Nanobody substitutions against a Planctomycetota SseB protein N-terminal domain-containing protein

The surface this nanobody covers combines a loop bearing polar side chains, neighbouring strands, and the end of a helix where nonpolar residues lie among arginines. It belongs to the target, an SseB protein N-terminal domain-containing protein from Planctomycetota.

Target sequence: MSEPQASNEADRLAADLLPTRMDELAMEGRNDTSVLNELWAMAFALPRWYFVGTGKFPNVQPLAVIIDKKPFAMAFTAKGRADEYARKHGVLAIGDKPSILSFKVESAVRRIVALQRVGVFGILFDDTRGGWCIPLQRLPDMFMHFKAGGPGQTGVDPGSKAEPGSDAGPSD

Starting nanobody (VHH) sequence: QLQLVESGGGLVQAGGSLRLSCTASGSDYSMGWFRQGPGKEREFVAVIFPNGRGTYYVDSVKGRFTISRDNAKNTLYLQMNSLKSEDTAVYYCAAFNLGDPDKIYWGKGTRVTVSS

Every structure and every change in binding described here is computed, and none is measured. Numbering runs sequentially along each chain and follows no antibody scheme. Each candidate makes one substitution in the binder, often in one of its recognition loops (CDR1, CDR2 and CDR3), and is compared with the running best, initially the starting design.

1. What does p.Ile104Val, late in CDR3, do? Result: The candidate scores far below the running best. Binder Ile104 only grazes target Val118, yet with valine, one carbon smaller, the nanobody cannot be placed reliably. So slight a contact does not explain so large a loss.

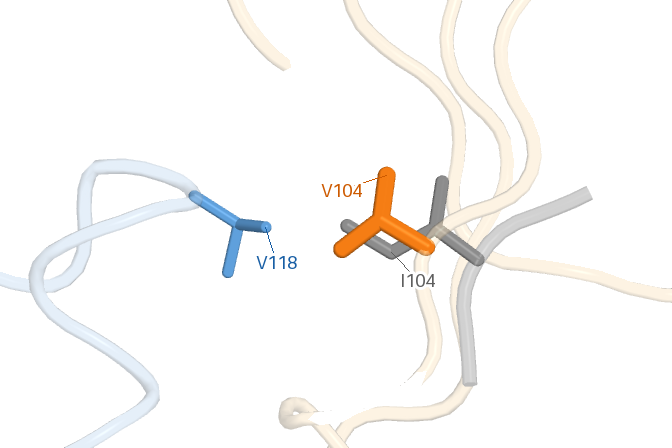
The p.Ile104Val site beside target Val118, with the old side chain gray, the new one orange and the target blue. Here and below, any dashes link polar atoms that lie close in one sampled model; the description keeps to bonds found in a majority of the models.

2. How does p.Asn97Gln, which lengthens an amide side chain in CDR3, fare? Result: It is expected to reduce affinity greatly. Binder Asn97 hydrogen-bonds to the backbone of target Val60 and rests against target Gln61, whereas the glutamine variant has no dependable binding position. Hydrogen bonds are sensitive to distance and angle, so the extra methylene may carry the amide past its partner.

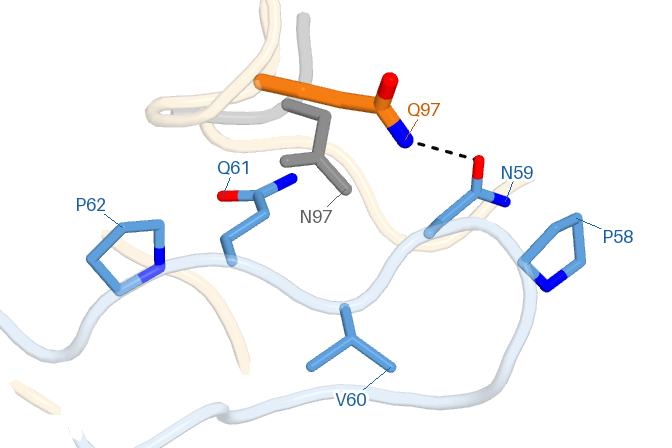
The p.Asn97Gln site with target residues Pro58 through Pro62.

3. What follows from removing a charged CDR2 side chain with p.Arg53Gly? Result: This candidate scores above the running best and replaces it. Binder Arg53 only brushes target Leu63 and Val91, while Gly53 forms a backbone-to-backbone hydrogen bond with target Ile66. Binder Phe49 also gains contact with that isoleucine, and binder Tyr29 gains a hydrogen bond to target Asn59. Glycine's flexibility plausibly lets the loop settle against the target strand.

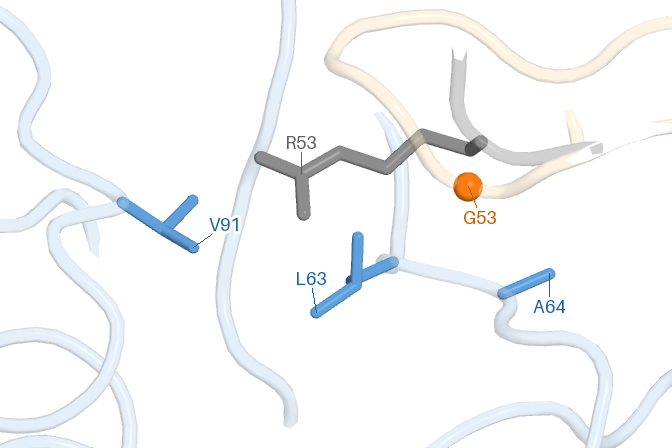
The p.Arg53Gly site with target Leu63, Ala64 and Val91.

4. How does a flexible side chain compare with a ring in CDR3, as in p.Phe96Met? Result: The substitution is expected to hurt badly. Binder Phe96 lies against target Val118, and with methionine the modelled complex becomes uncertain. Both residues are hydrophobic, which suggests that the ring's shape and rigidity matter here.

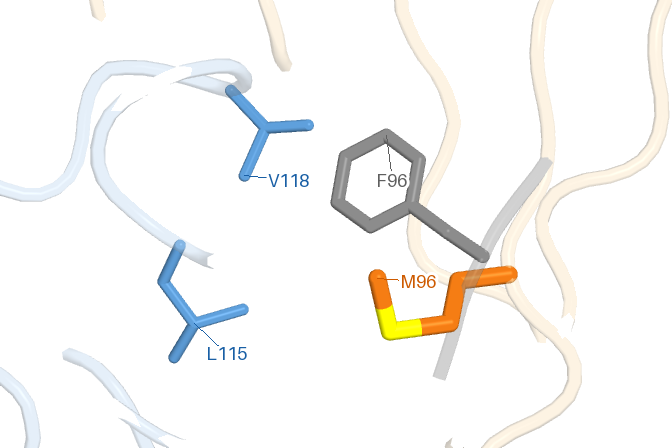
The p.Phe96Met variant laid onto the earlier design's pose, with target Leu115 and Val118.

5. What happens when p.Asn97Val puts a nonpolar residue in CDR3? Result: The candidate scores far below the running best. Binder Asn97 now hydrogen-bonds to the backbone of target Asn59 and Val60 while touching target Gln61. Valine's side chain cannot form such bonds, a likely reason that no trustworthy arrangement emerges.

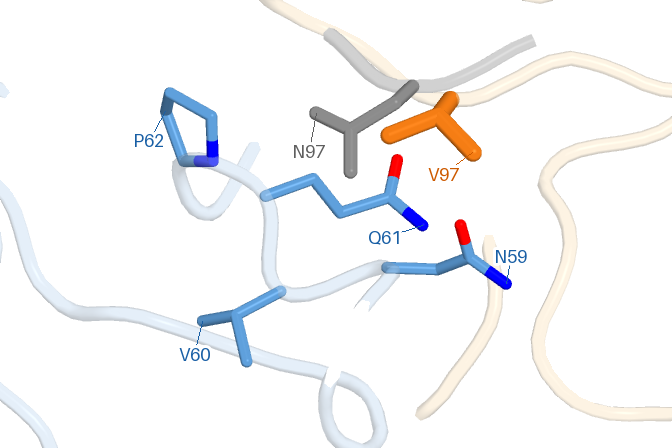
The p.Asn97Val site with target Asn59, Val60, Gln61 and Pro62.

6. What about a long hydrogen-bond donor at that position, through p.Asn97Arg? Result: Arginine is expected to reduce affinity sharply. The short amide of binder Asn97 meets the target backbone at Asn59 and Val60, but the arginine variant has no well-defined placement. Being able to donate hydrogen bonds seems insufficient without suitable length and shape.

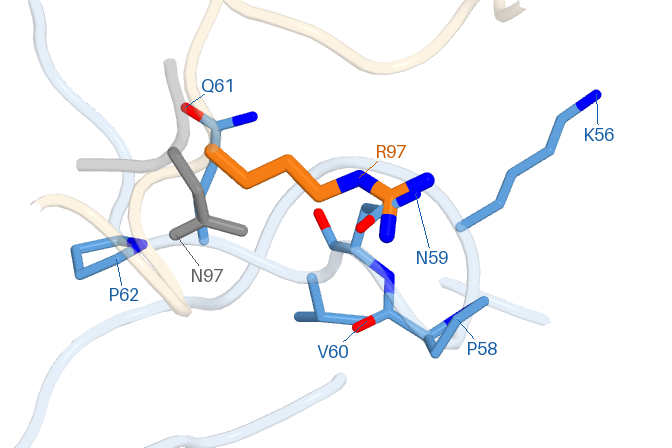
The p.Asn97Arg variant overlaid on the earlier design's pose, with target Lys56 and Pro58 through Pro62.

7. How does CDR2 respond to p.Gly53Ile? Result: This candidate scores far below the running best. Binder Gly53 bonds through its backbone to target Ile66, and with isoleucine the interface cannot be assigned with confidence. The starting design accommodates arginine here, so size alone is an unlikely cause. Branching next to the backbone may restrict the shape of the turn.

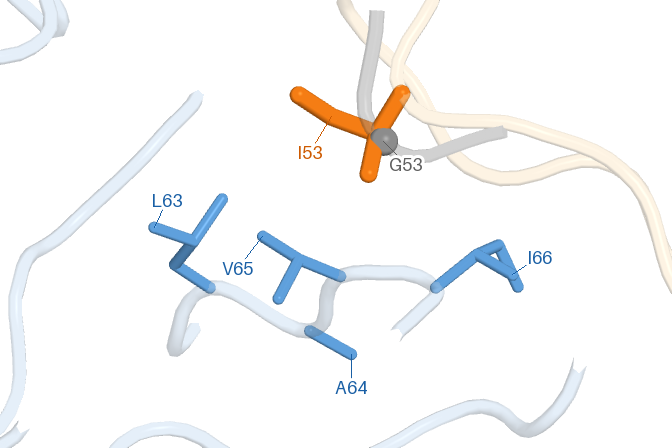
The p.Gly53Ile site with target Leu63, Ala64, Val65 and Ile66.

8. What is the effect of adding an aromatic ring to CDR3 with p.Leu98Tyr? Result: It is expected to hurt severely. Binder Leu98 sits against target Pro62 and Leu115, and its backbone hydrogen-bonds to target Gln61, so it spans loop and helix. The tyrosine variant finds no convincing fit, perhaps because its longer, polar-tipped side chain is too bulky for that space.

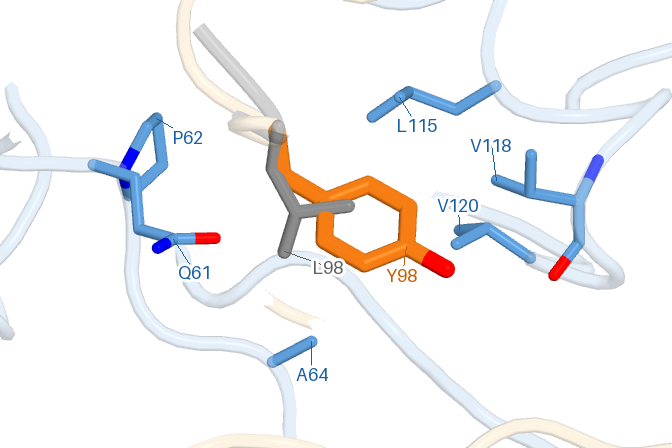
The p.Leu98Tyr variant laid onto the earlier design's pose, with target residues including Gln61, Pro62 and Leu115.

9. How does p.Ser30Gly, which removes a hydroxyl group from CDR1, compare? Result: It scores far below the running best. Binder Ser30 hydrogen-bonds to target Gln61, and with glycine the nanobody's position is in doubt. Loss of the hydroxyl, a looser backbone or both could be responsible.

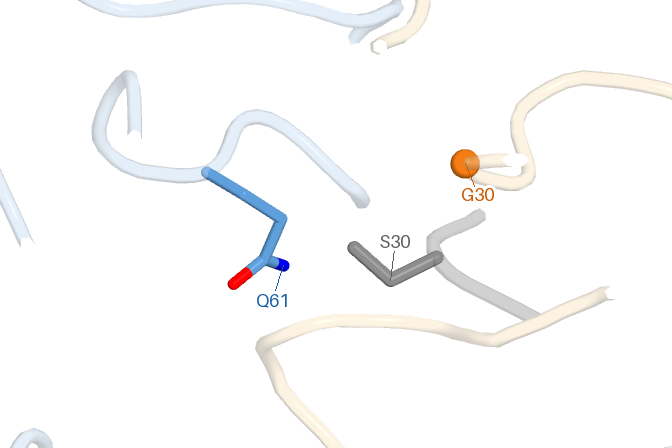
The p.Ser30Gly site beside target Gln61.

10. What does p.Pro101Ile do where CDR3 faces the target helix? Result: It is expected to enhance affinity and is carried forward. Binder Pro101 contacts target Arg111, Ala114 and Leu115. Ile101 trades the first of these for target Val118 and keeps a backbone hydrogen bond to target Arg117. Isoleucine probably covers the helix's nonpolar face better, and the candidate comes out ahead even though binder Gly53 loses its bond to target Ile66.

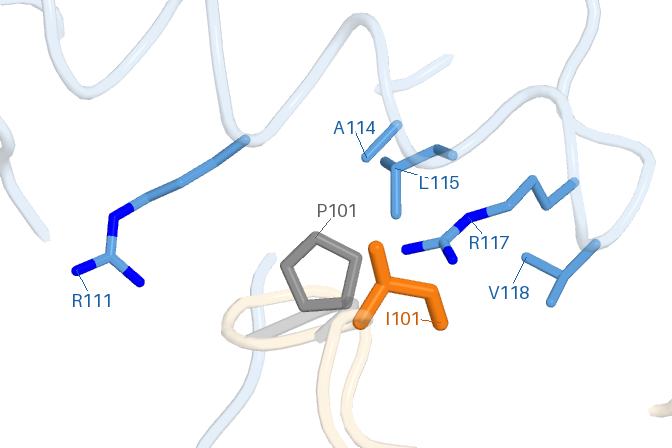
The p.Pro101Ile site with target Arg111, Ala114, Leu115, Arg117 and Val118.

11. What comes of shortening a CDR3 side chain with p.Leu98Val? Result: The candidate scores far below the running best. Binder Leu98 touches target Gln61 and Leu115 and bonds to the former through its backbone, while valine leaves the binding mode unresolved. Valine may be too short to reach the helix, or its branching may disturb the backbone.

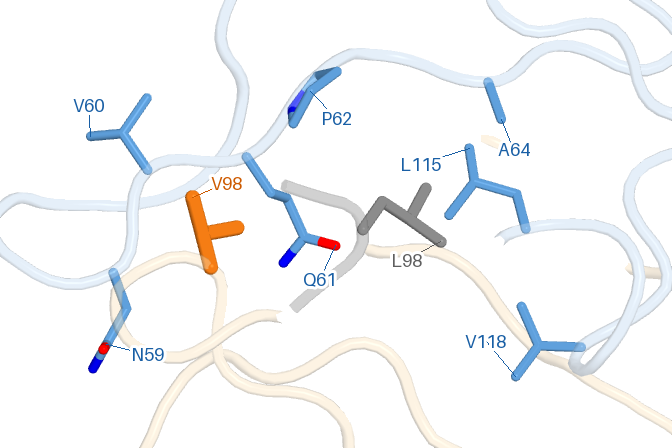
The p.Leu98Val variant overlaid on the earlier design's pose, with target residues including Gln61, Pro62 and Leu115.

12. How does p.Val47Phe, in the strand leading into CDR2, fare? Result: Phenylalanine is expected to reduce affinity greatly. Binder Val47 makes only glancing contact with target Val118, and the variant yields no reliable complex. The ring might crowd nearby binder residues, but the contacts do not establish a cause.

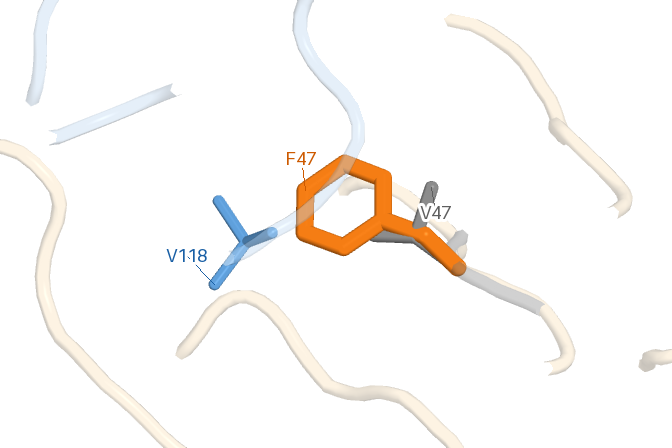
The p.Val47Phe variant laid onto the earlier design's pose, beside target Val118.

13. What happens when p.Asp28Gly removes an acidic side chain from CDR1? Result: The substitution is expected to help, and this candidate becomes the running best. Binder Gly28 gives up the aspartate's contact with target Lys56 but retains the backbone hydrogen bond to target Gln61. Binder Ser27 gains a backbone hydrogen bond to target Asn59, binder Pro50 meets target Gly55, and binder Asn51 bonds to that glycine's backbone. A smaller, more flexible residue may let CDR1 and CDR2 fit the target loop more closely, outweighing a lost salt bridge between binder Asp102 and target Arg117.

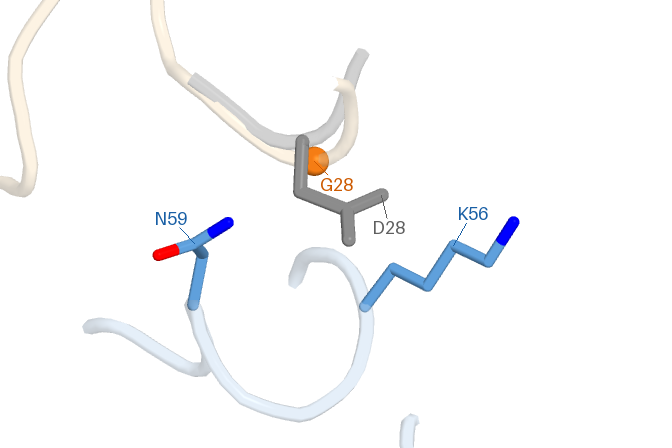
The p.Asp28Gly site with target Lys56 and Asn59.

14. How does a smaller polar residue perform in CDR3 with p.Asn97Ser? Result: The candidate scores far below the running best. Binder Asn97 still bonds to the backbone of target Asn59 and Val60 and leans on target Gln61, while the serine variant cannot be positioned with any certainty. Taken with glutamine, valine and arginine, this suggests a need for both asparagine's amide and its particular reach.

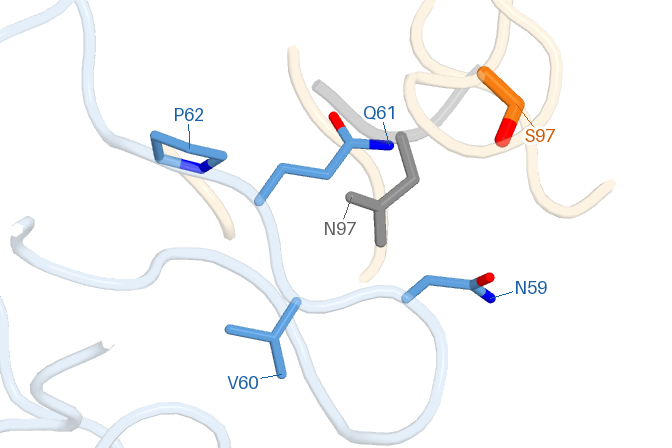
The p.Asn97Ser site with target residues Asn59 through Pro62.

15. What does p.Leu98Val do now that the binder carries Gly28? Result: Again it is expected to hurt badly. Binder Leu98 contacts target Leu115 and keeps its backbone bond to target Gln61, and valine once more leaves the complex ill-defined. The preference for leucine appears to hold with either residue at binder position 28.

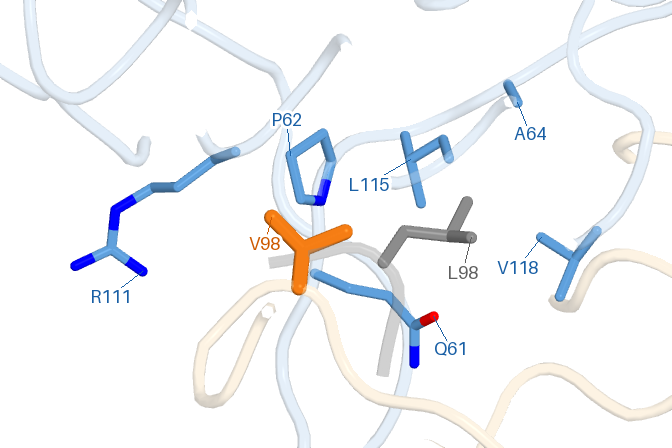
The p.Leu98Val site with target residues including Gln61, Arg111, Leu115 and Val118.

16. What follows from exchanging a CDR1 ring for an amide with p.Tyr29Asn? Result: This candidate scores far below the running best. Binder Tyr29 both lies against and hydrogen-bonds to target Asn59, whereas Asn29 scarcely reaches target Asn59 and Gln61. Binder Pro50 and Asn51 also lose their contacts with target Gly55, and a new contact between binder Phe34 and target Arg117 does not compensate. Tyrosine's reach may help hold the target loop against both CDR1 and CDR2.

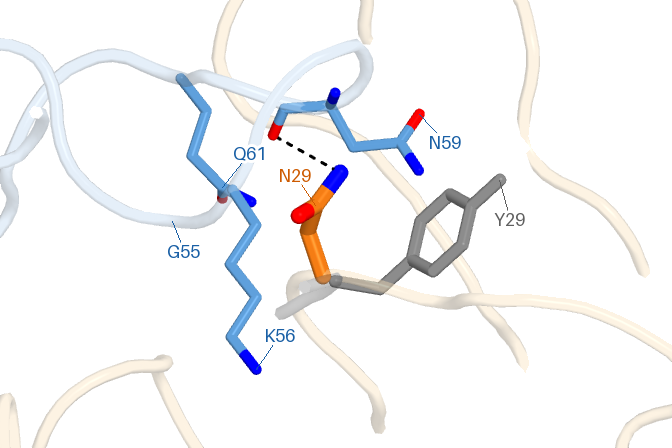
The p.Tyr29Asn site with target Gly55, Lys56, Asn59 and Gln61.

17. What is the effect of p.Pro50Asn in CDR2? Result: It is expected to reduce affinity. Binder Pro50 touches target Gly55 and Gln61, and Asn50 keeps only the latter contact. Binder Asn51 loses its hydrogen bonds to target Thr54 and Gly55, and binder Tyr29 loses its bond to target Asn59. Proline's rigid ring probably helps align these neighbours with their partners.

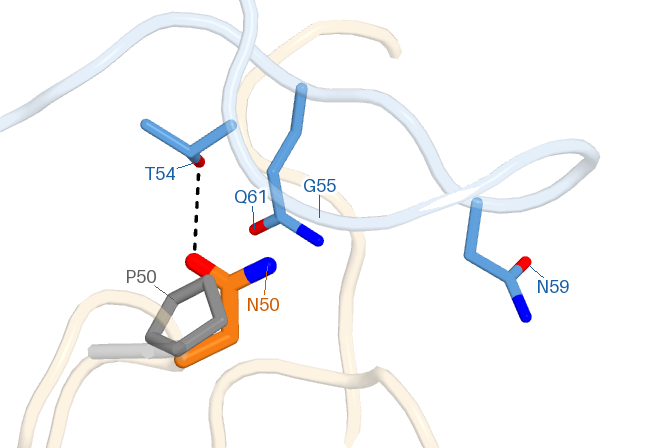
The p.Pro50Asn site with target Thr54, Gly55, Asn59 and Gln61.

18. How does a larger CDR1 side chain, introduced by p.Ser27His, compare? Result: The candidate scores about level with the running best, which is retained. Serine and histidine make the same backbone hydrogen bond to target Asn59, which may explain why the exchange matters little. An added contact between binder Leu98 and target Gln61 brings no clear benefit.

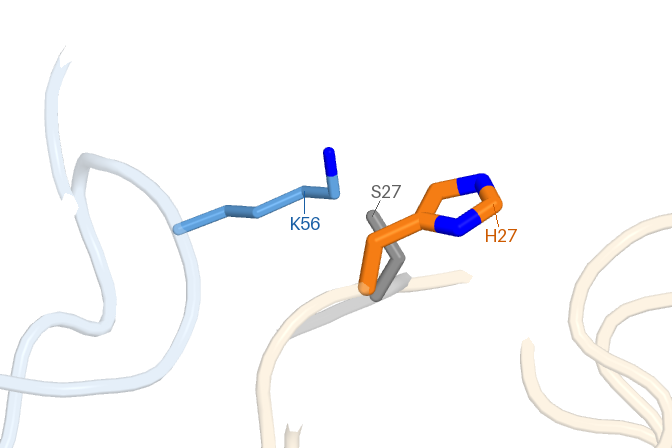
The p.Ser27His site beside target Lys56.

The best design overall combines p.Arg53Gly, p.Pro101Ile and p.Asp28Gly. It scores far above the starting design, and its interface is predicted with confidence.

Final sequence: QLQLVESGGGLVQAGGSLRLSCTASGSGYSMGWFRQGPGKEREFVAVIFPNGGGTYYVDSVKGRFTISRDNAKNTLYLQMNSLKSEDTAVYYCAAFNLGDIDKIYWGKGTRVTVSS

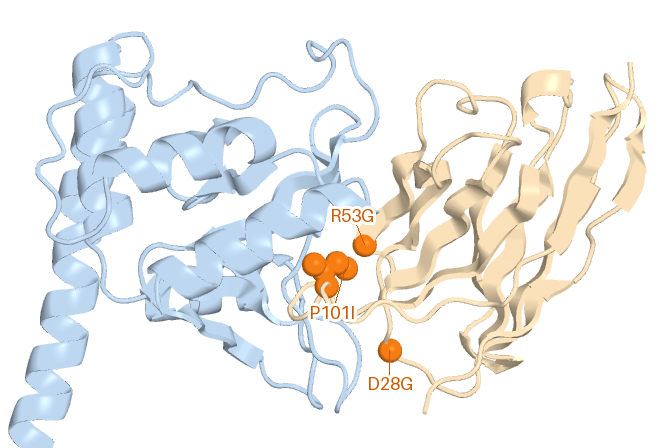
The whole final complex, with the target pale blue, the binder pale orange and the side chains that differ from the start as orange spheres.

Along the target loop from Thr54 to Pro62, the predictions favor closely fitted hydrogen bonding. On the binder, this means asparagine at 97 to meet the target backbone, serine at 30 for target Gln61, and tyrosine at 29 for target Asn59. Proline is preferred to asparagine at binder position 50, where it appears to orient Asn51. Glycine is favored at binder positions 28 and 53, probably because it lets the loops settle, while position 27 accepts serine or histidine.

Around target Ala114, Leu115 and Val118, the predictions favor hydrophobic side chains of particular shapes: the binder's Phe96, Leu98 and Ile101. Binder Phe34, Phe44, Phe49 and Tyr56 add aromatic contacts over the end of the helix and the nearby strands, though no candidate tests them.

The binder changes to avoid are replacing Asn97, shortening or enlarging Leu98, removing the ring at 29 or 96 or the hydroxyl at 30, and placing isoleucine at 53 or phenylalanine at 47. Even trimming binder Ile104 to valine is strongly disfavored, so neither chemical similarity nor sparse contact with the target makes a substitution safe in these predictions.